Interviewer: The target is the DNA-binding response regulator PrrA (RegA) from Labilithrix: MLVLDDDEDNVLILEAALQTSGYEVRHARSCAEAQAILTGRTADALVTDLRLGDGTAFDLVAALGKKRPRVAVLVTGFGSPEDKRASAEAGFQAHLVKPVTLELLDRTLRRALEAASVPPSPSSQAPGRA

The starting design is a 69-residue minibinder: MSYSEYRREAVKIIRAYKNGDISKEEFKEKLDDLIDDFESDDDEPDDGDESYDALYITSYLRNIIKKLS

Here is the predicted structure of the unmutated complex.
């Protein structure tokens, strides 16, 4: 999976916590960095902040198109009904409002990844083993 | 200790472990000591945003320790 936060210390702590929970994790600090990483090697999941210095998470997933991860989880400071509708329309599987504990994030990721692991067609990428 | 210092110290410990500079047991001990130092600090954070961040980060560090046990 890819974790995305423009704060270096936050993103490294989040990466370490998810790695010790058994995920294969890479990190990015900007939309441009995330796009470069995912263009080179896709990921099964994206965990991202909404605002990323050089754009928004919505801008990123729109730019990725077919290269976007099958699971996308948004972590943001606000959770109005309008914000949640926008994230759902952008294809985010979950909208988590800060503060987010690791336990909530892990549970959210497990549920979303299970839902996305409906048996893939033979011609498409499979979760976790492409 | 400030939240900026707390986060920075946590990252230093994480990097040392990933680089192989400290053992798994040292990693857990250093994280546990860092948490204890932060929680036992009599200096309150300057504002509520720092308290909010502390609860977030401490939860993540404790989970790392638990998973490596």
């Amino acid at each position: 999976m890819l974790v995305l936060d423009d704060d270096e210390d936050n993103v490294l702590i989040l990466e370490a916590a998810l790695q010790t929970s058994g995920y294969e994790v890479r990190h990015a600090r900007s939309c441009a960095e995330a796009q470069a990483i995912l263009t080179g090697r896709t990921a099964d999941a994206l965990v991202t902040d909404l605002r990323l210095g050089d754009g928004t998470a919505f801008d990123l997933v729109a730019a990725l198109g077919k290269k976007r991860p099958r699971v996308a989880v948004l972590v943001t400071g606000f959770g109005s009904p309008e914000d949640k509708r926008a994230s759902a329309e952008a294809g985010f599987q979950a909208h988590l409002v800060k503060p987010v504990t690791l336990e909530l994030l892990d549970r959210t990721l497990r549920r979303a990844l299970e839902a996305a692991s409906v048996p893939p067609s033979p011609s498409s990428q499979a979760p976790g083993r492409a | 200790m400030s939240y900026s210092e707390y986060r920075r110290e946590a990252v230093k410990i994480i990097r040392a472990y990933k680089n192989g500079d400290i053992s798994k047991e040292e990693f857990k001990e250093k994280l546990d000591d860092l948490i204890d130092d932060f929680e036992s600090d009599d200096d309150e954070p300057d504002d509520g945003d720092e308290s909010y961040d502390a609860l977030y980060i401490t939860s993540y560090l404790r989970n790392i320790i638990k998973k490596l046990s």

How does it sit?

Designer: Binder helix 1 faces the target helix running from E8 to S21, with R7, R15 and K18 reaching the target's acidic D7, E8 and E15. Binder helix 3 covers target I13, L14, A17 and the loop from K98 to T101. All structures and binding outcomes here come from computation, not measurement.

Interviewer: What happens with V11→A and Y60→Q in the binder?

Designer: This mutant is a better predicted binder and becomes the parent, the design that further replacements build on. A11 keeps target D9 but lets go of L12 and I13. Q60 trades tyrosine's hydrogen bond to the target's V100 backbone for one to the L14 backbone, and reaches I13. A slimmer side chain may settle better here, though either replacement could be responsible.

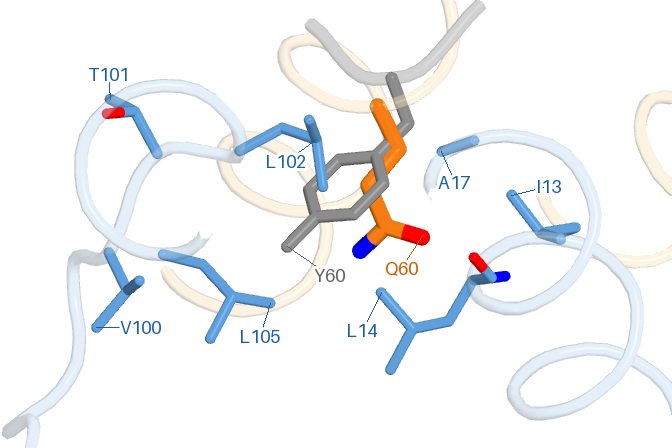
Y60→Q near target I13, L14, A17 and V100, with the old side chain gray, the new one orange and target residues blue. The close-ups each come from a single predicted structure, whose polar contacts are dashed; the description keeps to bonds found in a majority of the models.

Interviewer: And K18→R with L55→F?

Designer: It ranks about level, so the parent stays. R18 preserves lysine's salt bridge to target E15 and hydrogen bond to Q19, but leaves L12. F55 meets target P99 and T101, where leucine has no lasting contact, yet there is no net gain.

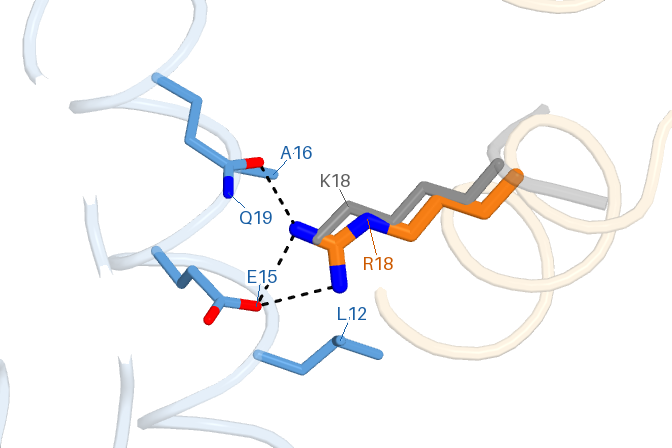
K18→R beside target L12, E15 and Q19.

Interviewer: Suppose K18→R comes with Y56→M instead.

Designer: The model sees little difference, and neither is kept. R18 behaves as before. M56 holds target V100, exchanging V75 for K98 and P99, so a flexible hydrophobic chain seems a workable substitute for the ring.

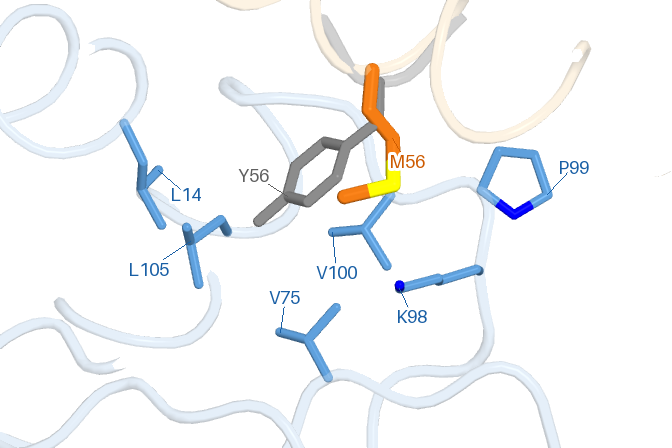
Y56→M among target V75, K98, P99 and V100.

Interviewer: What about Y3→W, R15→Q and K67→S?

Designer: That mutant is far less likely to bind, by the model. W3 loses tyrosine's hydrogen bond to target N10. Neutral Q15 gives up the salt bridges to target E8 and D9 and only grazes L12. S67 adds a hydrogen bond to the target's T20 backbone. Losing charge beside an acidic patch is a plausible cause, but it isn't isolated.

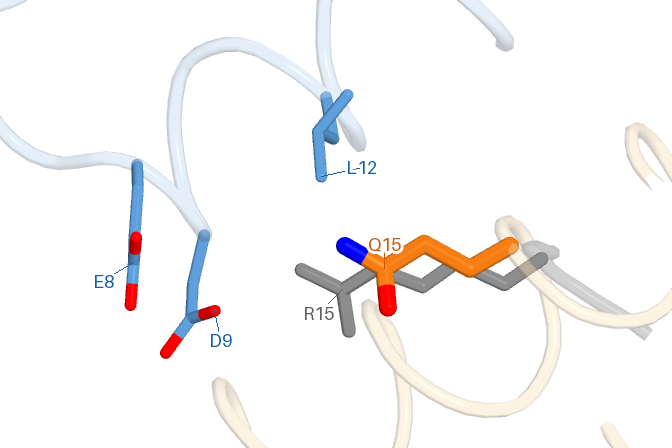
R15→Q facing target E8, D9 and L12.

Interviewer: How do Q60→N and N63→T fare?

Designer: They rank much worse. Asparagine is one carbon shorter than glutamine, and N60 retains only target A17, losing I13, L102 and all contact with L14. T63 stays against target L102 but drops the hydrogen bond to S21. Both side chains probably lack the reach.

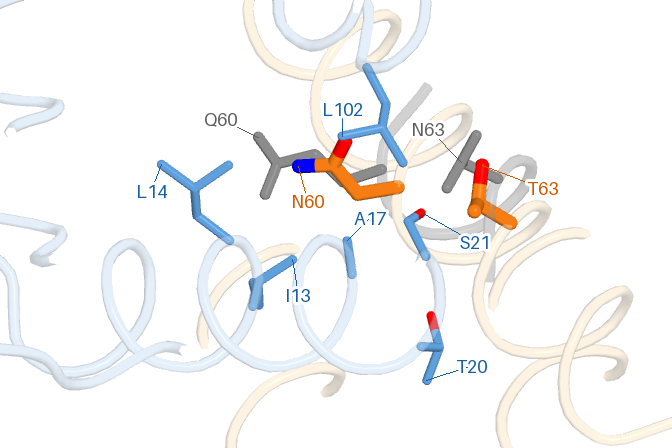
Q60→N and N63→T near target L14, A17, S21 and L102.

Interviewer: Next, K18→R, L61→Q and N63→Q?

Designer: Together they are expected to hurt badly, and the model cannot place the binder reliably. In the parent, L61 just brushes target I13, while N63 bonds to S21. Since R18 is tolerated elsewhere, suspicion falls on the glutamines, perhaps because a polar residue at 61 disturbs the binder's own packing.

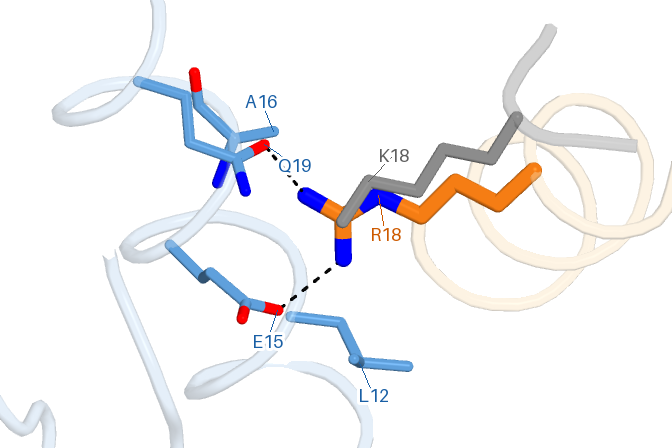
K18→R with target L12, E15, A16 and Q19.

Interviewer: What do S4→F and Y52→D do?

Designer: They are computed to be favorable, and both carry forward. Position 4 makes no regular target contact before or after. D52 lies against target K98 and P99 as tyrosine does, while binder L55 gains P99 and Y56 gains K98. A negative charge may suit the nearby lysine, although D52 forms no salt bridge.

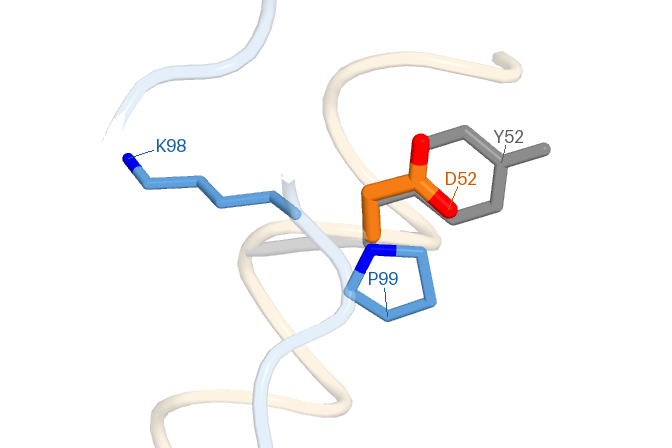
Y52→D next to target K98 and P99.

Interviewer: And R7→K with D53→R?

Designer: The result is a poorer predicted binder. K7 keeps arginine's salt bridge to target D7 and adds a hydrogen bond to N10. R53 loses aspartate's salt bridge to target K98 and finds no other partner. Putting a positive charge near that lysine looks the likelier problem.

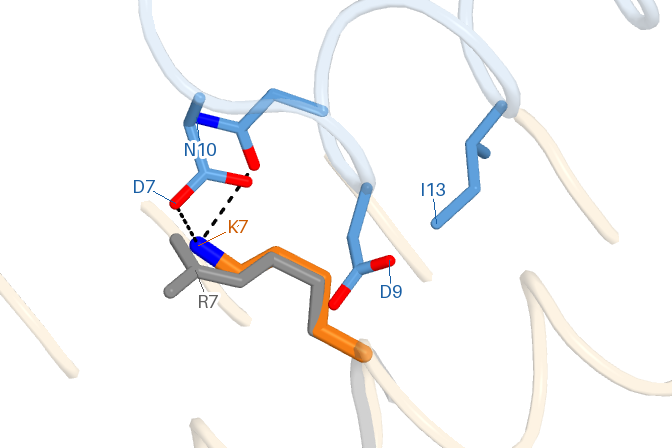
R7→K beside target D7, D9 and N10.

Interviewer: Take G48→Q, L55→F and I65→V.

Designer: This mutant ranks better and is the new parent. F55 spreads across target P99, V100 and T101, where leucine meets only P99. Elsewhere, binder K67 gains a salt bridge to target D106, and I64 leaves T20. Positions 48 and 65 stay off the target. The ring plausibly suits this loop, but its earlier mutant shows no gain, so it can't take sole credit.

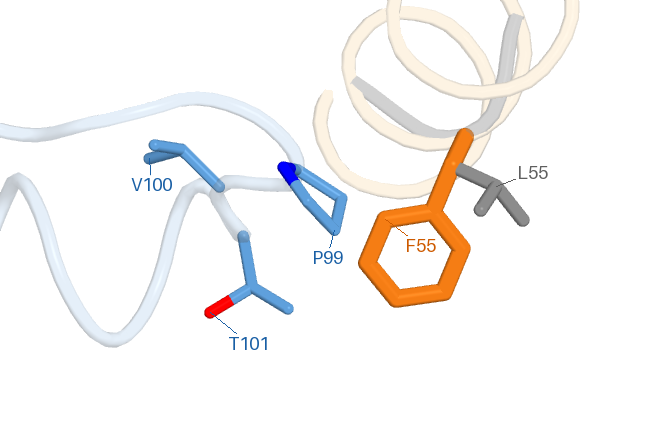
L55→F along target P99, V100 and T101.

Interviewer: What of R7→K, I57→L and L68→F?

Designer: They are expected to hurt. K7 still pairs with target D7 and L57 still touches I13, but F68 loses leucine's hold on T20. The bond from binder K18 to target Q19 also goes, as does the bridge from K67 to D106. Even conservative swaps may shift the fit.

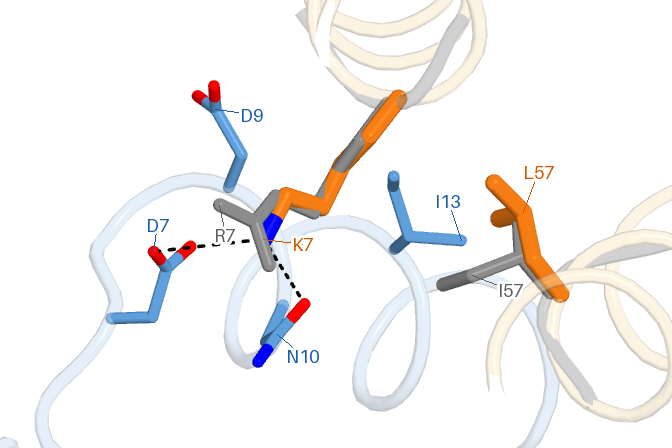
R7→K and I57→L near target D7, N10 and I13.

Interviewer: How about R8→I, Q60→T and L68→K?

Designer: It ranks far below the parent, with no dependable bound arrangement. Binder R8 is marginal, skimming target D9, whereas Q60 is central and L68 rests on target T20. Short, branched threonine probably cannot span glutamine's site, though the other replacements may contribute.

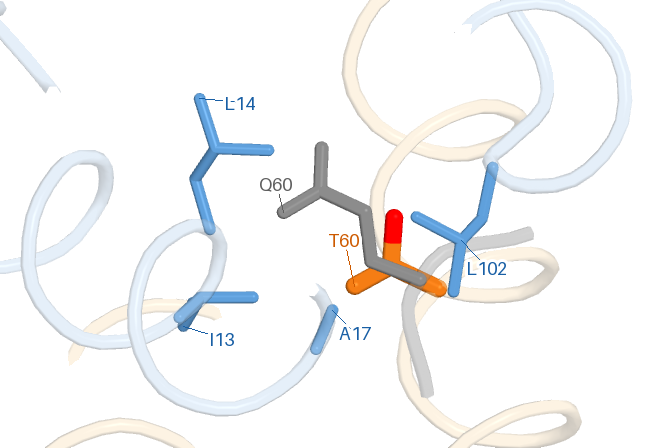
Q60→T with target I13, L14, A17 and L102.

Interviewer: And Y3→S, R7→N and I57→Y?

Designer: Binding becomes much less likely, by the model. S3 loses a faint touch on target N10. N7 hydrogen-bonds to N10 but forfeits the salt bridge to target D7. Bulkier Y57 meets target N10 as well as I13, while binder F55 slips off V100 and T101. Lost charge and crowding could both matter.

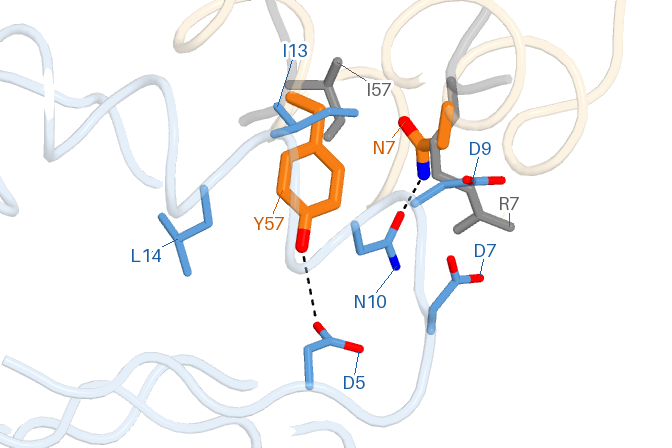
R7→N and I57→Y around target D7, N10 and I13.

Interviewer: What follows from D53→T and I57→L?

Designer: A far poorer predicted binder. T53 gives up the salt bridge to target K98 and only skims P99, and binder D52 and F55 lose K98 and P99 respectively. L57 keeps target I13. The aspartate may anchor this end of helix 3, but L57 is also in another unfavorable mutant, so blame is uncertain.

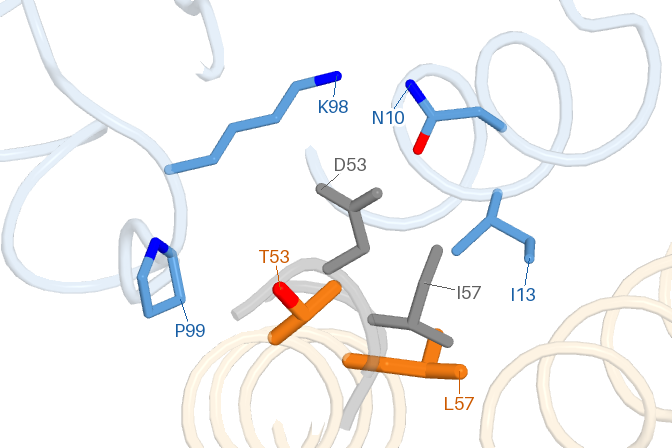
D53→T and I57→L near target I13, K98 and P99.

Interviewer: Then D52→E with I64→Y?

Designer: The pair is computed to be strongly unfavorable, leaving the binder's position unresolved. In the parent, D52 adjoins target K98 and P99, and I64 sits against A16 and A17. Those alanines let the helices approach closely, so tyrosine may be too large, although glutamate's effect can't be separated.

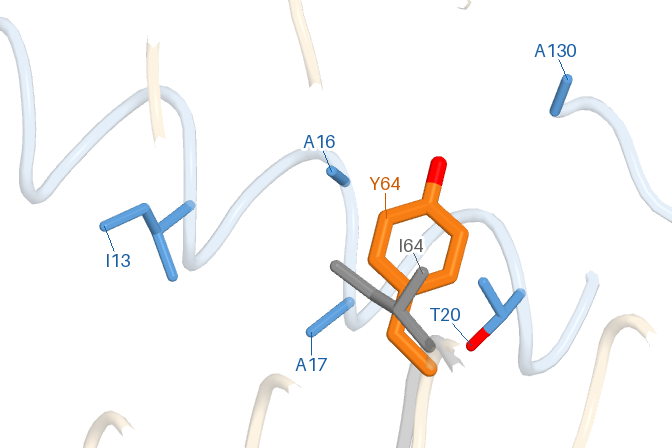
I64→Y by target A16, A17 and T20.

Interviewer: What about N63→R and L68→I?

Designer: That ranks worse. R63 keeps asparagine's contacts with target S21 and L102 and bridges to D106, but binder K67 loses its own bridge there. I68 comes away from target T20. The new charge pair seems merely to displace an existing one while packing is lost.

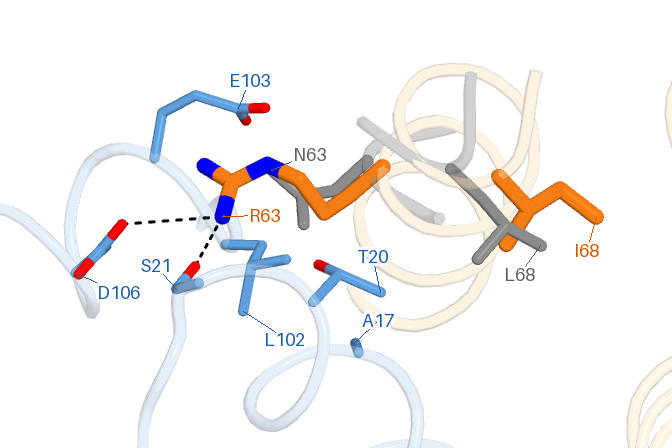
N63→R and L68→I near target T20, S21, L102 and D106.

Interviewer: And A11→Y with Q60→W?

Designer: They are expected to hurt greatly, and no trustworthy complex emerges. Large rings replace an alanine against target D9 and a glutamine tucked among I13, L14, A17 and L102. Crowding is a reasonable guess, though the starting design does accommodate tyrosine at 60.

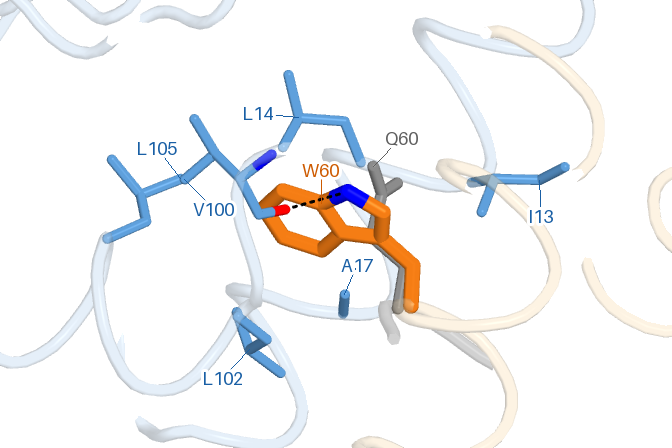
Q60→W among target I13, L14, A17 and L102.

Interviewer: How do K18→R and Y56→M fare on the present parent?

Designer: The ranking hardly moves, so the parent stands. R18 keeps target E15 and Q19 without L12, and M56 trades target V75 for P99. Binder F55 loses target V100 and Q60 loses its backbone hydrogen bond, with no evident cost.

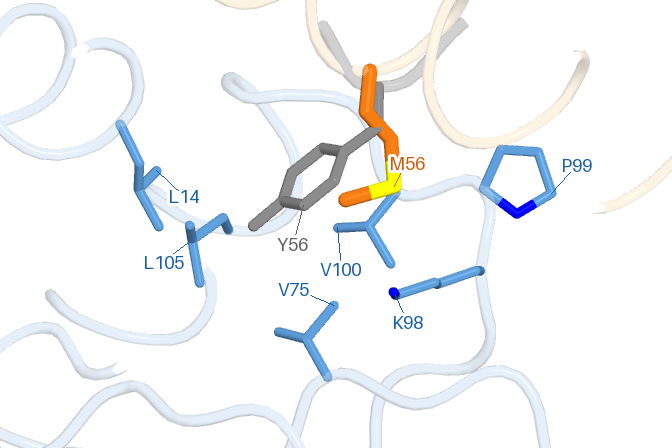
Y56→M beside target V75, K98, P99 and V100.

Interviewer: Which design comes out best overall?

Designer: The one carrying S4→F, V11→A, G48→Q, Y52→D, L55→F, Y60→Q and I65→V. It ranks far better than the start, with a confidently predicted interface.

Its sequence is: MSYFEYRREAAKIIRAYKNGDISKEEFKEKLDDLIDDFESDDDEPDDQDESDDAFYITSQLRNIVKKLS

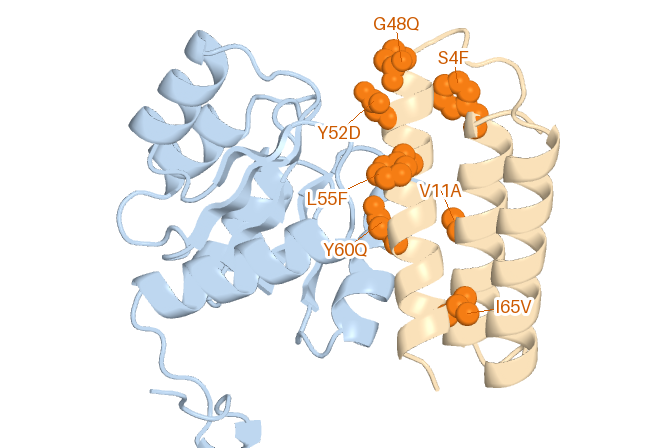
The final complex, with the target pale blue, the binder pale orange and side chains that differ from the start as orange spheres.

Interviewer: So what does this target want from a binder?

Designer: The predictions favor complementary charges around a close-fitting hydrophobic center. On binder helix 1, that means R7, R15 and lysine or arginine at 18, facing target D7, E8, D9 and E15. Small A11 fits beside target D9, while A10 and I14 cover I13.

On helix 3, they favor D52 and D53 near target K98, with F55 and tyrosine or methionine at 56 over the loop. Q60 offers both reach and a hydrogen bond to the target's L14 backbone. Binder I57, I64 and L68 supply aliphatic packing against target I13, A16, A17 and T20, while N63 bonds to S21 and K67 pairs with D106.

They disfavor mutants that remove charge at binder positions 7, 15 or 53, shorten Q60 or swap it for tryptophan, or put large rings at 11, 57 or 64. Every mutant combines replacements, so these preferences for individual positions remain inferences.